Mutating a nanobody against an ArsR family regulator

The target is an ArsR family transcriptional regulator from Actinomycetes: MDESHLLAVVNARHLVDDLQTIRRGWESKITARRNSAVHRVADLLIKHPVINAQLVSDQLHIAIGNVYRYLDPLVEARIIVELTDQGRNRAWRSPEVLSALDAFTERAGRRALFA

The starting nanobody, numbered sequentially along its chain, is: DVQLVESGGGLVQAGGSLRLSCAASGFTSYLSVMYWGRQAPGKGREWVSGINRRGNIIAYASSVKGRFTISRDNAKNTLYLQMNNLKPEDTALYYCVKKDLLRLILTGDRSSSAYWGQGTQVTVSS

Predicted complex (target, then binder):
Amino acid sequence: MDESHLLAVVNARHLVDDLQTIRRGWESKITARRNSAVHRVADLLIKHPVINAQLVSDQLHIAIGNVYRYLDPLVEARIIVELTDQGRNRAWRSPEVLSALDAFTERAGRRALFA
Amino acid sequence: DVQLVESGGGLVQAGGSLRLSCAASGFTSYLSVMYWGRQAPGKGREWVSGINRRGNIIAYASSVKGRFTISRDNAKNTLYLQMNNLKPEDTALYYCVKKDLLRLILTGDRSSSAYWGQGTQVTVSS
Repeated sequence: MDESHLLAVVNARHLVDDLQTIRRGWESKITARRNSAVHRVADLLIKHPVINAQLVSDQLHIAIGNVYRYLDPLVEARIIVELTDQGRNRAWRSPEVLSALDAFTERAGRRALFA
Repeated sequence: DVQLVESGGGLVQAGGSLRLSCAASGFTSYLSVMYWGRQAPGKGREWVSGINRRGNIIAYASSVKGRFTISRDNAKNTLYLQMNNLKPEDTALYYCVKKDLLRLILTGDRSSSAYWGQGTQVTVSS
């Protein structure tokens, strides 16, 4: 019990560290000016690794018609990828953030993940 | 905004098979862990089987291991439960659950980090 709880805490800390490393690594890939909303979308992706235009508009207070302008640099930098099987609503995901979450679940294992 | 809709339940004789589906809607369907639960009449909820996003971490309750198979199709945002060799004690309302692990880790709030379907009834006659 105590060992399993300790491992869960260590694994969560590892995930947080991974997310911080990912975000810092994006700084060199983003070509937009420092004050561009592109950087605010990048920040949002750490907490919301799957986004659509409405989420970005609501969270960042950006007119929905302008959201795509800020997504394009992130797509070009391969920070986000559009979902190929999206139905009628477009959505994008961060492969790096999702991979960090996958690694977390795989480290946690069956007992910690489902208990 | 995620909605989970179960289907595939019904009435089946003991020894029979059913395949349950759980369709996840909304743009956050890629988030990580899903599981099946069930609730028999007059009983509490029972965890049945769970699967991570990539499908390489899978677990089963001892009462269903070897008879039930969980799987997912991330392209269709759908979770499945293949139920074979059904027994009368498998009679229950079956529901799917999706956990938002990132929200759980960041907030610690289990209730706001899980999404529940309404369930599909499975009835196994003897």

Every structure and effect described here is a computed prediction, not a measurement.

Does arginine in place of the binder's Leu102 raise, lower or preserve binding? Prediction: it lowers it. This CDR3 leucine rests against target Lys47, Pro49 and Leu101. Arginine adds a hydrogen bond to the Lys47 backbone but leaves Pro49, suggesting that a nonpolar fit matters more here.

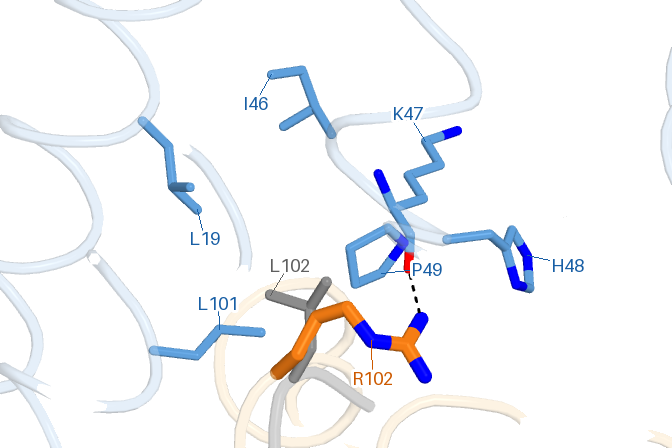
Arginine (orange) replaces Leu102 (gray) near target Lys47, Pro49 and Leu101 (blue). Throughout, dashed lines are the polar contacts of just the one model drawn; the text goes by what most predictions agree on, which may be fewer bonds.

How do arginine in place of Gly50 and valine in place of Asn52 alter the interaction? Prediction: it is greatly diminished. Both original CDR2 residues only graze the target, around its Phe114. The mutant cannot be placed reliably, so contacts offer no explanation.

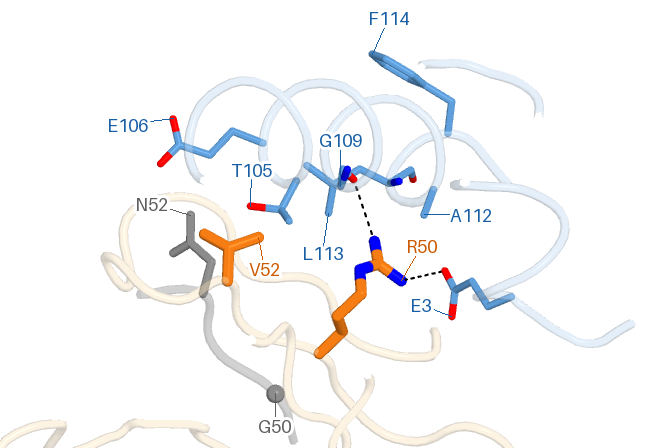
Arginine and valine replace Gly50 and Asn52, with target Thr105, Glu106, Leu113 and Phe114.

Does tryptophan in place of Ser32 favour binding or disfavour it? Prediction: it disfavours it. Neither residue makes lasting target contact from this CDR1 position. The cost may be indirect, since binder Tyr30 loses target Leu83 and Arg93.

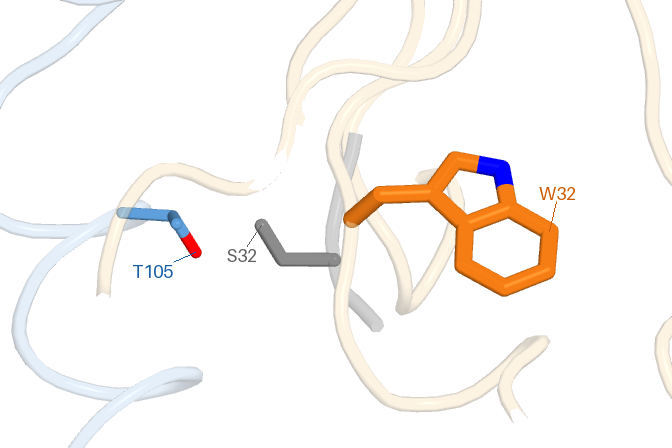
Tryptophan replaces Ser32, with target Thr105.

Relative to the current lead, still the starting design, would arginine in place of Asn56 with tyrosine in place of Leu102 raise or lower binding? Prediction: lower it, most likely. In CDR2, a hydrogen bond to target Glu106 becomes a salt bridge. Tyrosine keeps leucine's partners and bonds to the backbone of target Ile46. These apparent gains do not explain the decline.

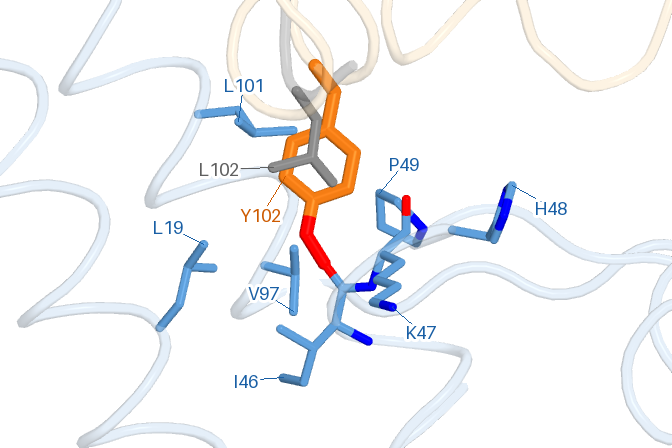
Tyrosine replaces Leu102 near target Ile46, Lys47, Pro49 and Leu101.

What happens to binding with glycine in place of Leu31 and isoleucine in place of Leu102? Prediction: it probably improves. Glycine gives up a CDR1 contact with target Pro49, while isoleucine retains target Lys47, Pro49 and Leu101 and reaches Leu19. Binder Trp47 also gains a hydrogen bond to the backbone of target Leu113. Isoleucine may fit its largely nonpolar patch better, but neither mutation can take sole credit. Both carry forward in the new lead.

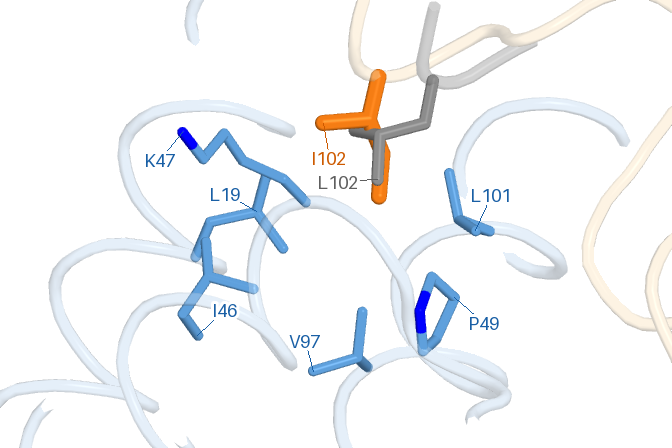
Isoleucine replaces Leu102 near target Leu19, Lys47, Pro49 and Leu101.

Does valine in place of Ala59 impair binding? Prediction: yes, binding is impaired. This CDR2 alanine touches target Arg110, and valine adds Leu113 and Phe114. However, binder Trp47 loses target Leu113 and binder Tyr35 loses target Ala115, so the extra bulk may displace its neighbours' contacts.

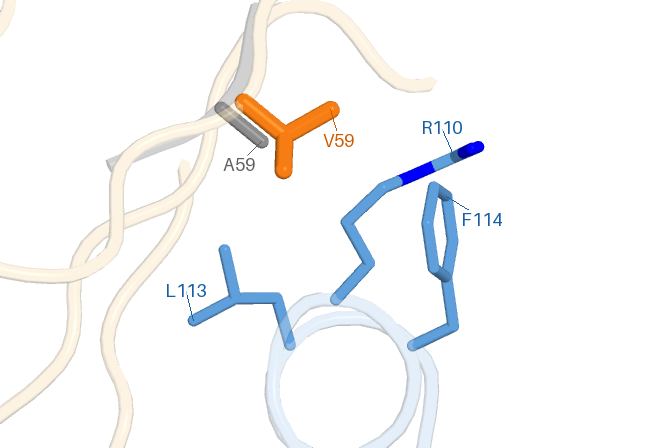
Valine replaces Ala59 beside target Arg110, Leu113 and Phe114.

Is binding raised, lowered or preserved by lysine in place of Asn52? Prediction: it is sharply lowered. Asparagine only brushes target Thr105 and Glu106, whereas lysine bonds to the former's backbone and pairs with the latter's charge. Yet binder Val33 and Trp47 lose, respectively, packing and a hydrogen bond with target Leu113. Accommodating the long side chain perhaps costs more than its new bonds repay.

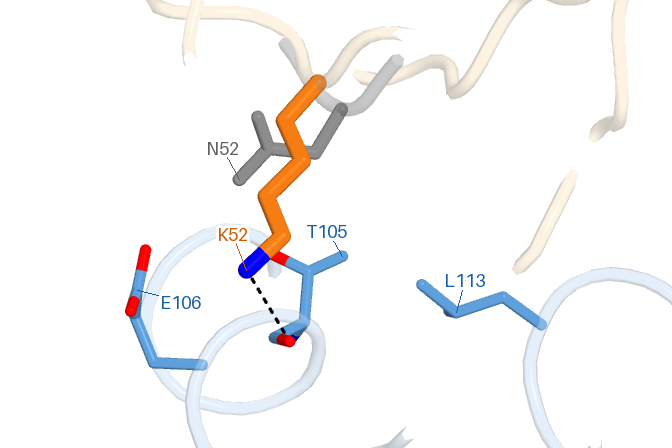
Lysine replaces Asn52 near target Thr105, Glu106 and Leu113.

How does tryptophan in place of Ile58 change the interaction? Prediction: it is much diminished. The CDR2 isoleucine scarcely meets the target, while tryptophan lies against target Thr105, Leu113 and Phe114. Binder Trp47 and Tyr35 lose target Leu113 and Ala115, suggesting that the large ring rearranges this region unfavourably.

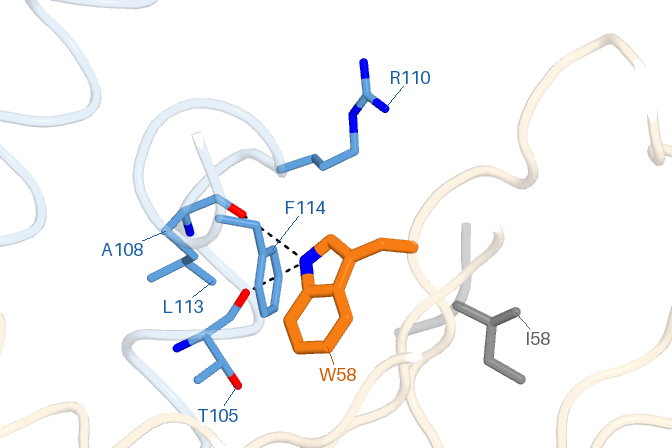
Tryptophan replaces Ile58 near target Thr105, Leu113 and Phe114, with the old binder laid onto the new pose.

Do arginine in place of Gly50 and tryptophan in place of Ala59 favour binding or disfavour it? Prediction: they strongly disfavour it. Where glycine made little contact, arginine bonds to the backbone of target Gly109 and meets Leu113 and Phe114. Position 59 trades target Arg110 for Phe114. The same Trp47 and Tyr35 contacts disappear from the binder, again suggesting crowding.

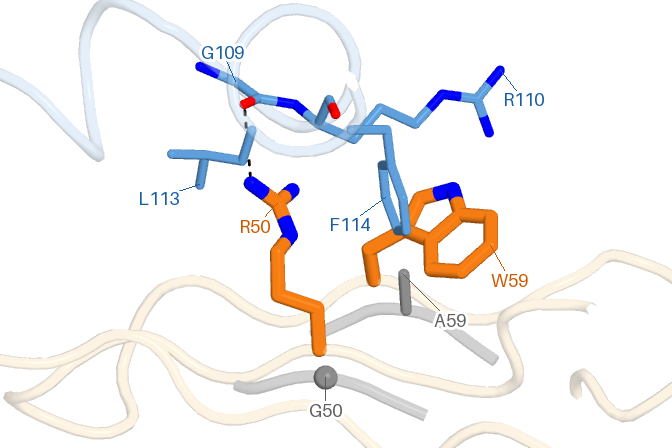
Arginine and tryptophan replace Gly50 and Ala59 near target Gly109, Arg110, Leu113 and Phe114.

Compared with the current lead, would glutamate in place of Tyr35 raise or lower binding? Prediction: raise it, most likely. This CDR1 position switches from target Ala115 to Phe114. Binder Val33 also regains Phe114, and binder Asn52 forms a hydrogen bond to target Thr105. Binder Trp47 loses target Leu113, so that contact appears dispensable. Glutamate forms no salt bridge with the target, and the benefit may come from how its neighbours settle. The mutation joins the lead.

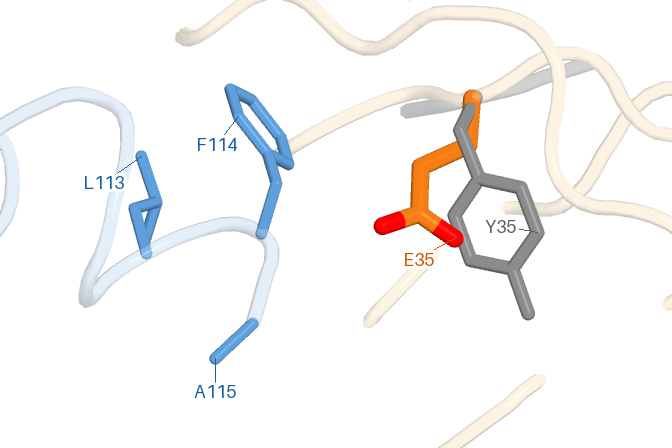
Glutamate replaces Tyr35 near target Leu113, Phe114 and Ala115.

What happens when the binder carries proline in place of its Leu101? Prediction: binding probably deteriorates severely. This CDR3 leucine leans on target Phe104, which proline hardly reaches, and binder Asn52 loses target Thr105. Both lost hydrophobic contact and a constrained backbone could contribute.

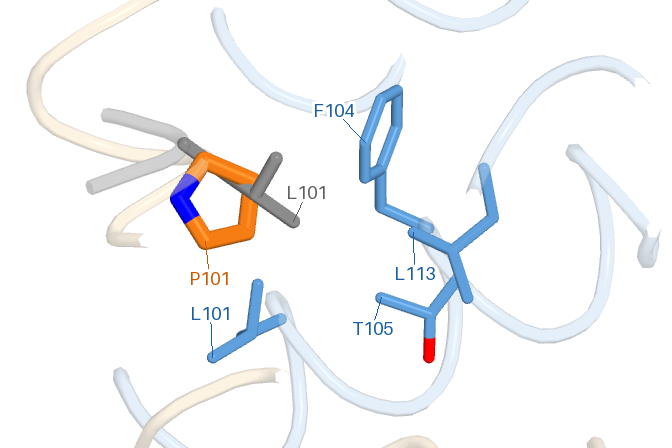
Proline replaces binder Leu101 near target Leu101, Phe104 and Thr105.

Does threonine in place of Ile58 impair binding? Prediction: yes, it does. Both residues merely skim target Arg110 and Phe114, but binder Asn52 loses target Thr105 and binder Ile57 loses target Gly109. Taken with the tryptophan mutant, this suggests that isoleucine helps position CDR2.

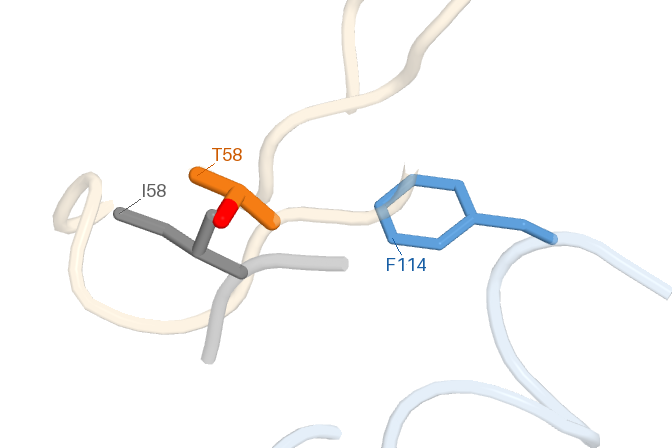
Threonine replaces Ile58, with target Phe114.

Do tryptophan in place of Glu35 and aspartate in place of Ile102 raise, lower or preserve binding? Prediction: they lower it greatly. Position 35 loses target Phe114, position 102 loosens from target Lys47, Pro49 and Leu101, and the binder shifts. A short, charged side chain plausibly suits that greasy patch poorly, though the two effects cannot be separated.

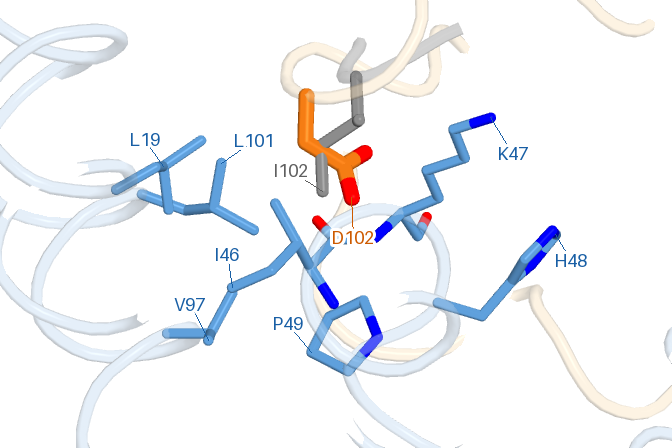
Aspartate replaces Ile102 near target Lys47, His48, Pro49 and Leu101.

How does asparagine in place of Arg54 alter the interaction? Prediction: it is greatly diminished. This CDR2 arginine lies along target Asp102 and forms a salt bridge with Glu106. Asparagine offers only a hydrogen bond to Asp102, so this acidic helix face seems to reward reach and positive charge.

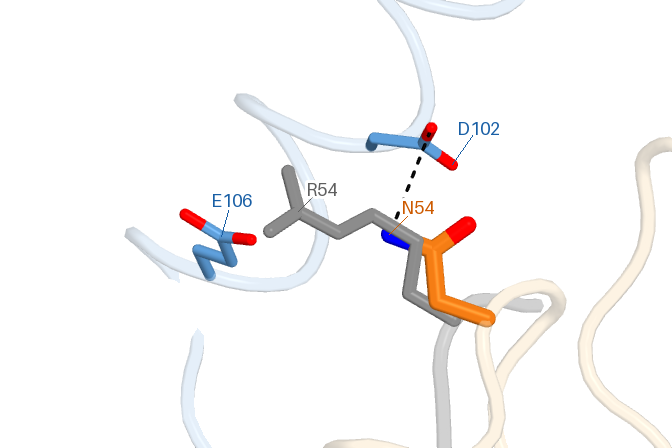
Asparagine replaces Arg54 near target Asp102 and Glu106.

Is binding favoured or disfavoured by serine in place of Glu35? Prediction: it is disfavoured. Glutamate reaches target Phe114, whereas serine has no stable target partner, probably because it is too short. Binder Ile57 also loses target Arg110.

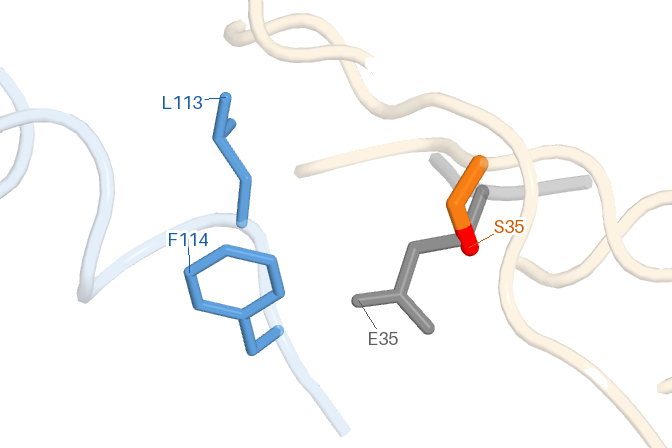
Serine replaces Glu35, with target Leu113 and Phe114.

Against the current lead, would phenylalanine in place of Tyr30 with isoleucine in place of Arg53 raise or lower binding? Prediction: most likely lower it, by a wide margin. In CDR1, Tyr30 nestles among target Val50, Leu83, Arg93 and Leu98. In CDR2, Arg53 touches target Leu98 and forms a salt bridge with Asp102. Removing the hydroxyl or the charge could matter, but the mutant has no dependable modelled position to show which.

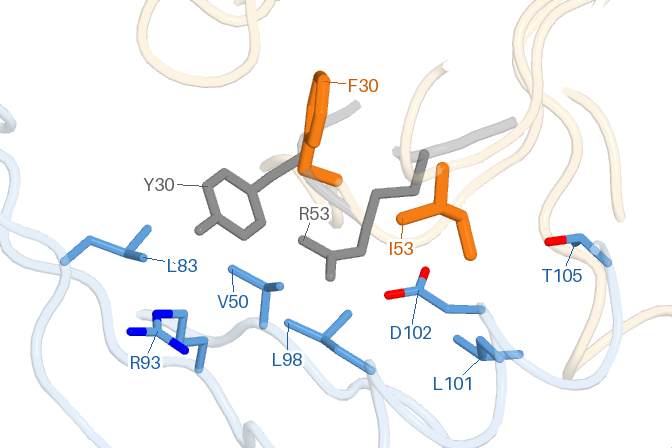
Phenylalanine and isoleucine replace Tyr30 and Arg53, with the mutant laid onto the earlier design's pose near target Val50, Arg93, Leu98 and Asp102.

The best design overall carries Gly31, Glu35 and Ile102 and is predicted to bind far better than the start: DVQLVESGGGLVQAGGSLRLSCAASGFTSYGSVMEWGRQAPGKGREWVSGINRRGNIIAYASSVKGRFTISRDNAKNTLYLQMNNLKPEDTALYYCVKKDLIRLILTGDRSSSAYWGQGTQVTVSS

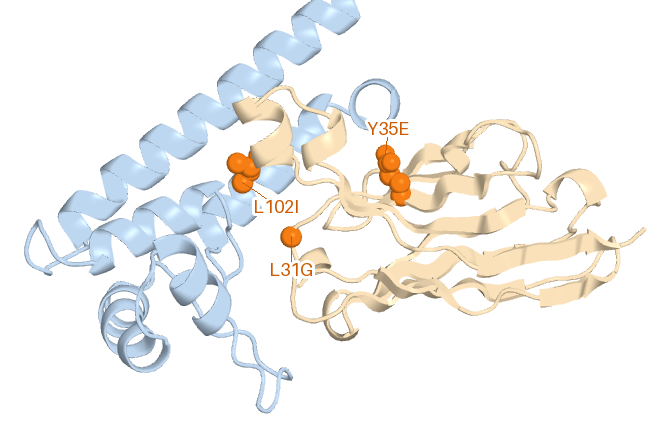
The final complex shows the target in pale blue, the binder in pale orange and the changed side chains as orange spheres.

What, then, does this target want? The predictions favour nonpolar and aromatic contacts: binder Phe27 and Tyr30 around target Val50, binder Leu101 and Ile105 on target Phe104, and an aliphatic residue at binder position 102 against target Pro49 and Leu101, with isoleucine there faring best alongside Gly31. Target Asp102 and Glu106 are well served by binder Arg53 and Arg54, while binder Asn52 and Asn56 supply hydrogen bonds to target Thr105 and Glu106. Around target Phe114, the favoured binder has Val33, Trp47 and glutamate rather than tyrosine or serine at position 35.

The predictions argue against enlarging binder positions 32, 50, 52 and 59, replacing Ile58 or Arg54, and putting proline at 101 or a charge at 102, although position 50 changes only in double mutants. An added hydrogen bond or salt bridge does not by itself promise better predicted binding.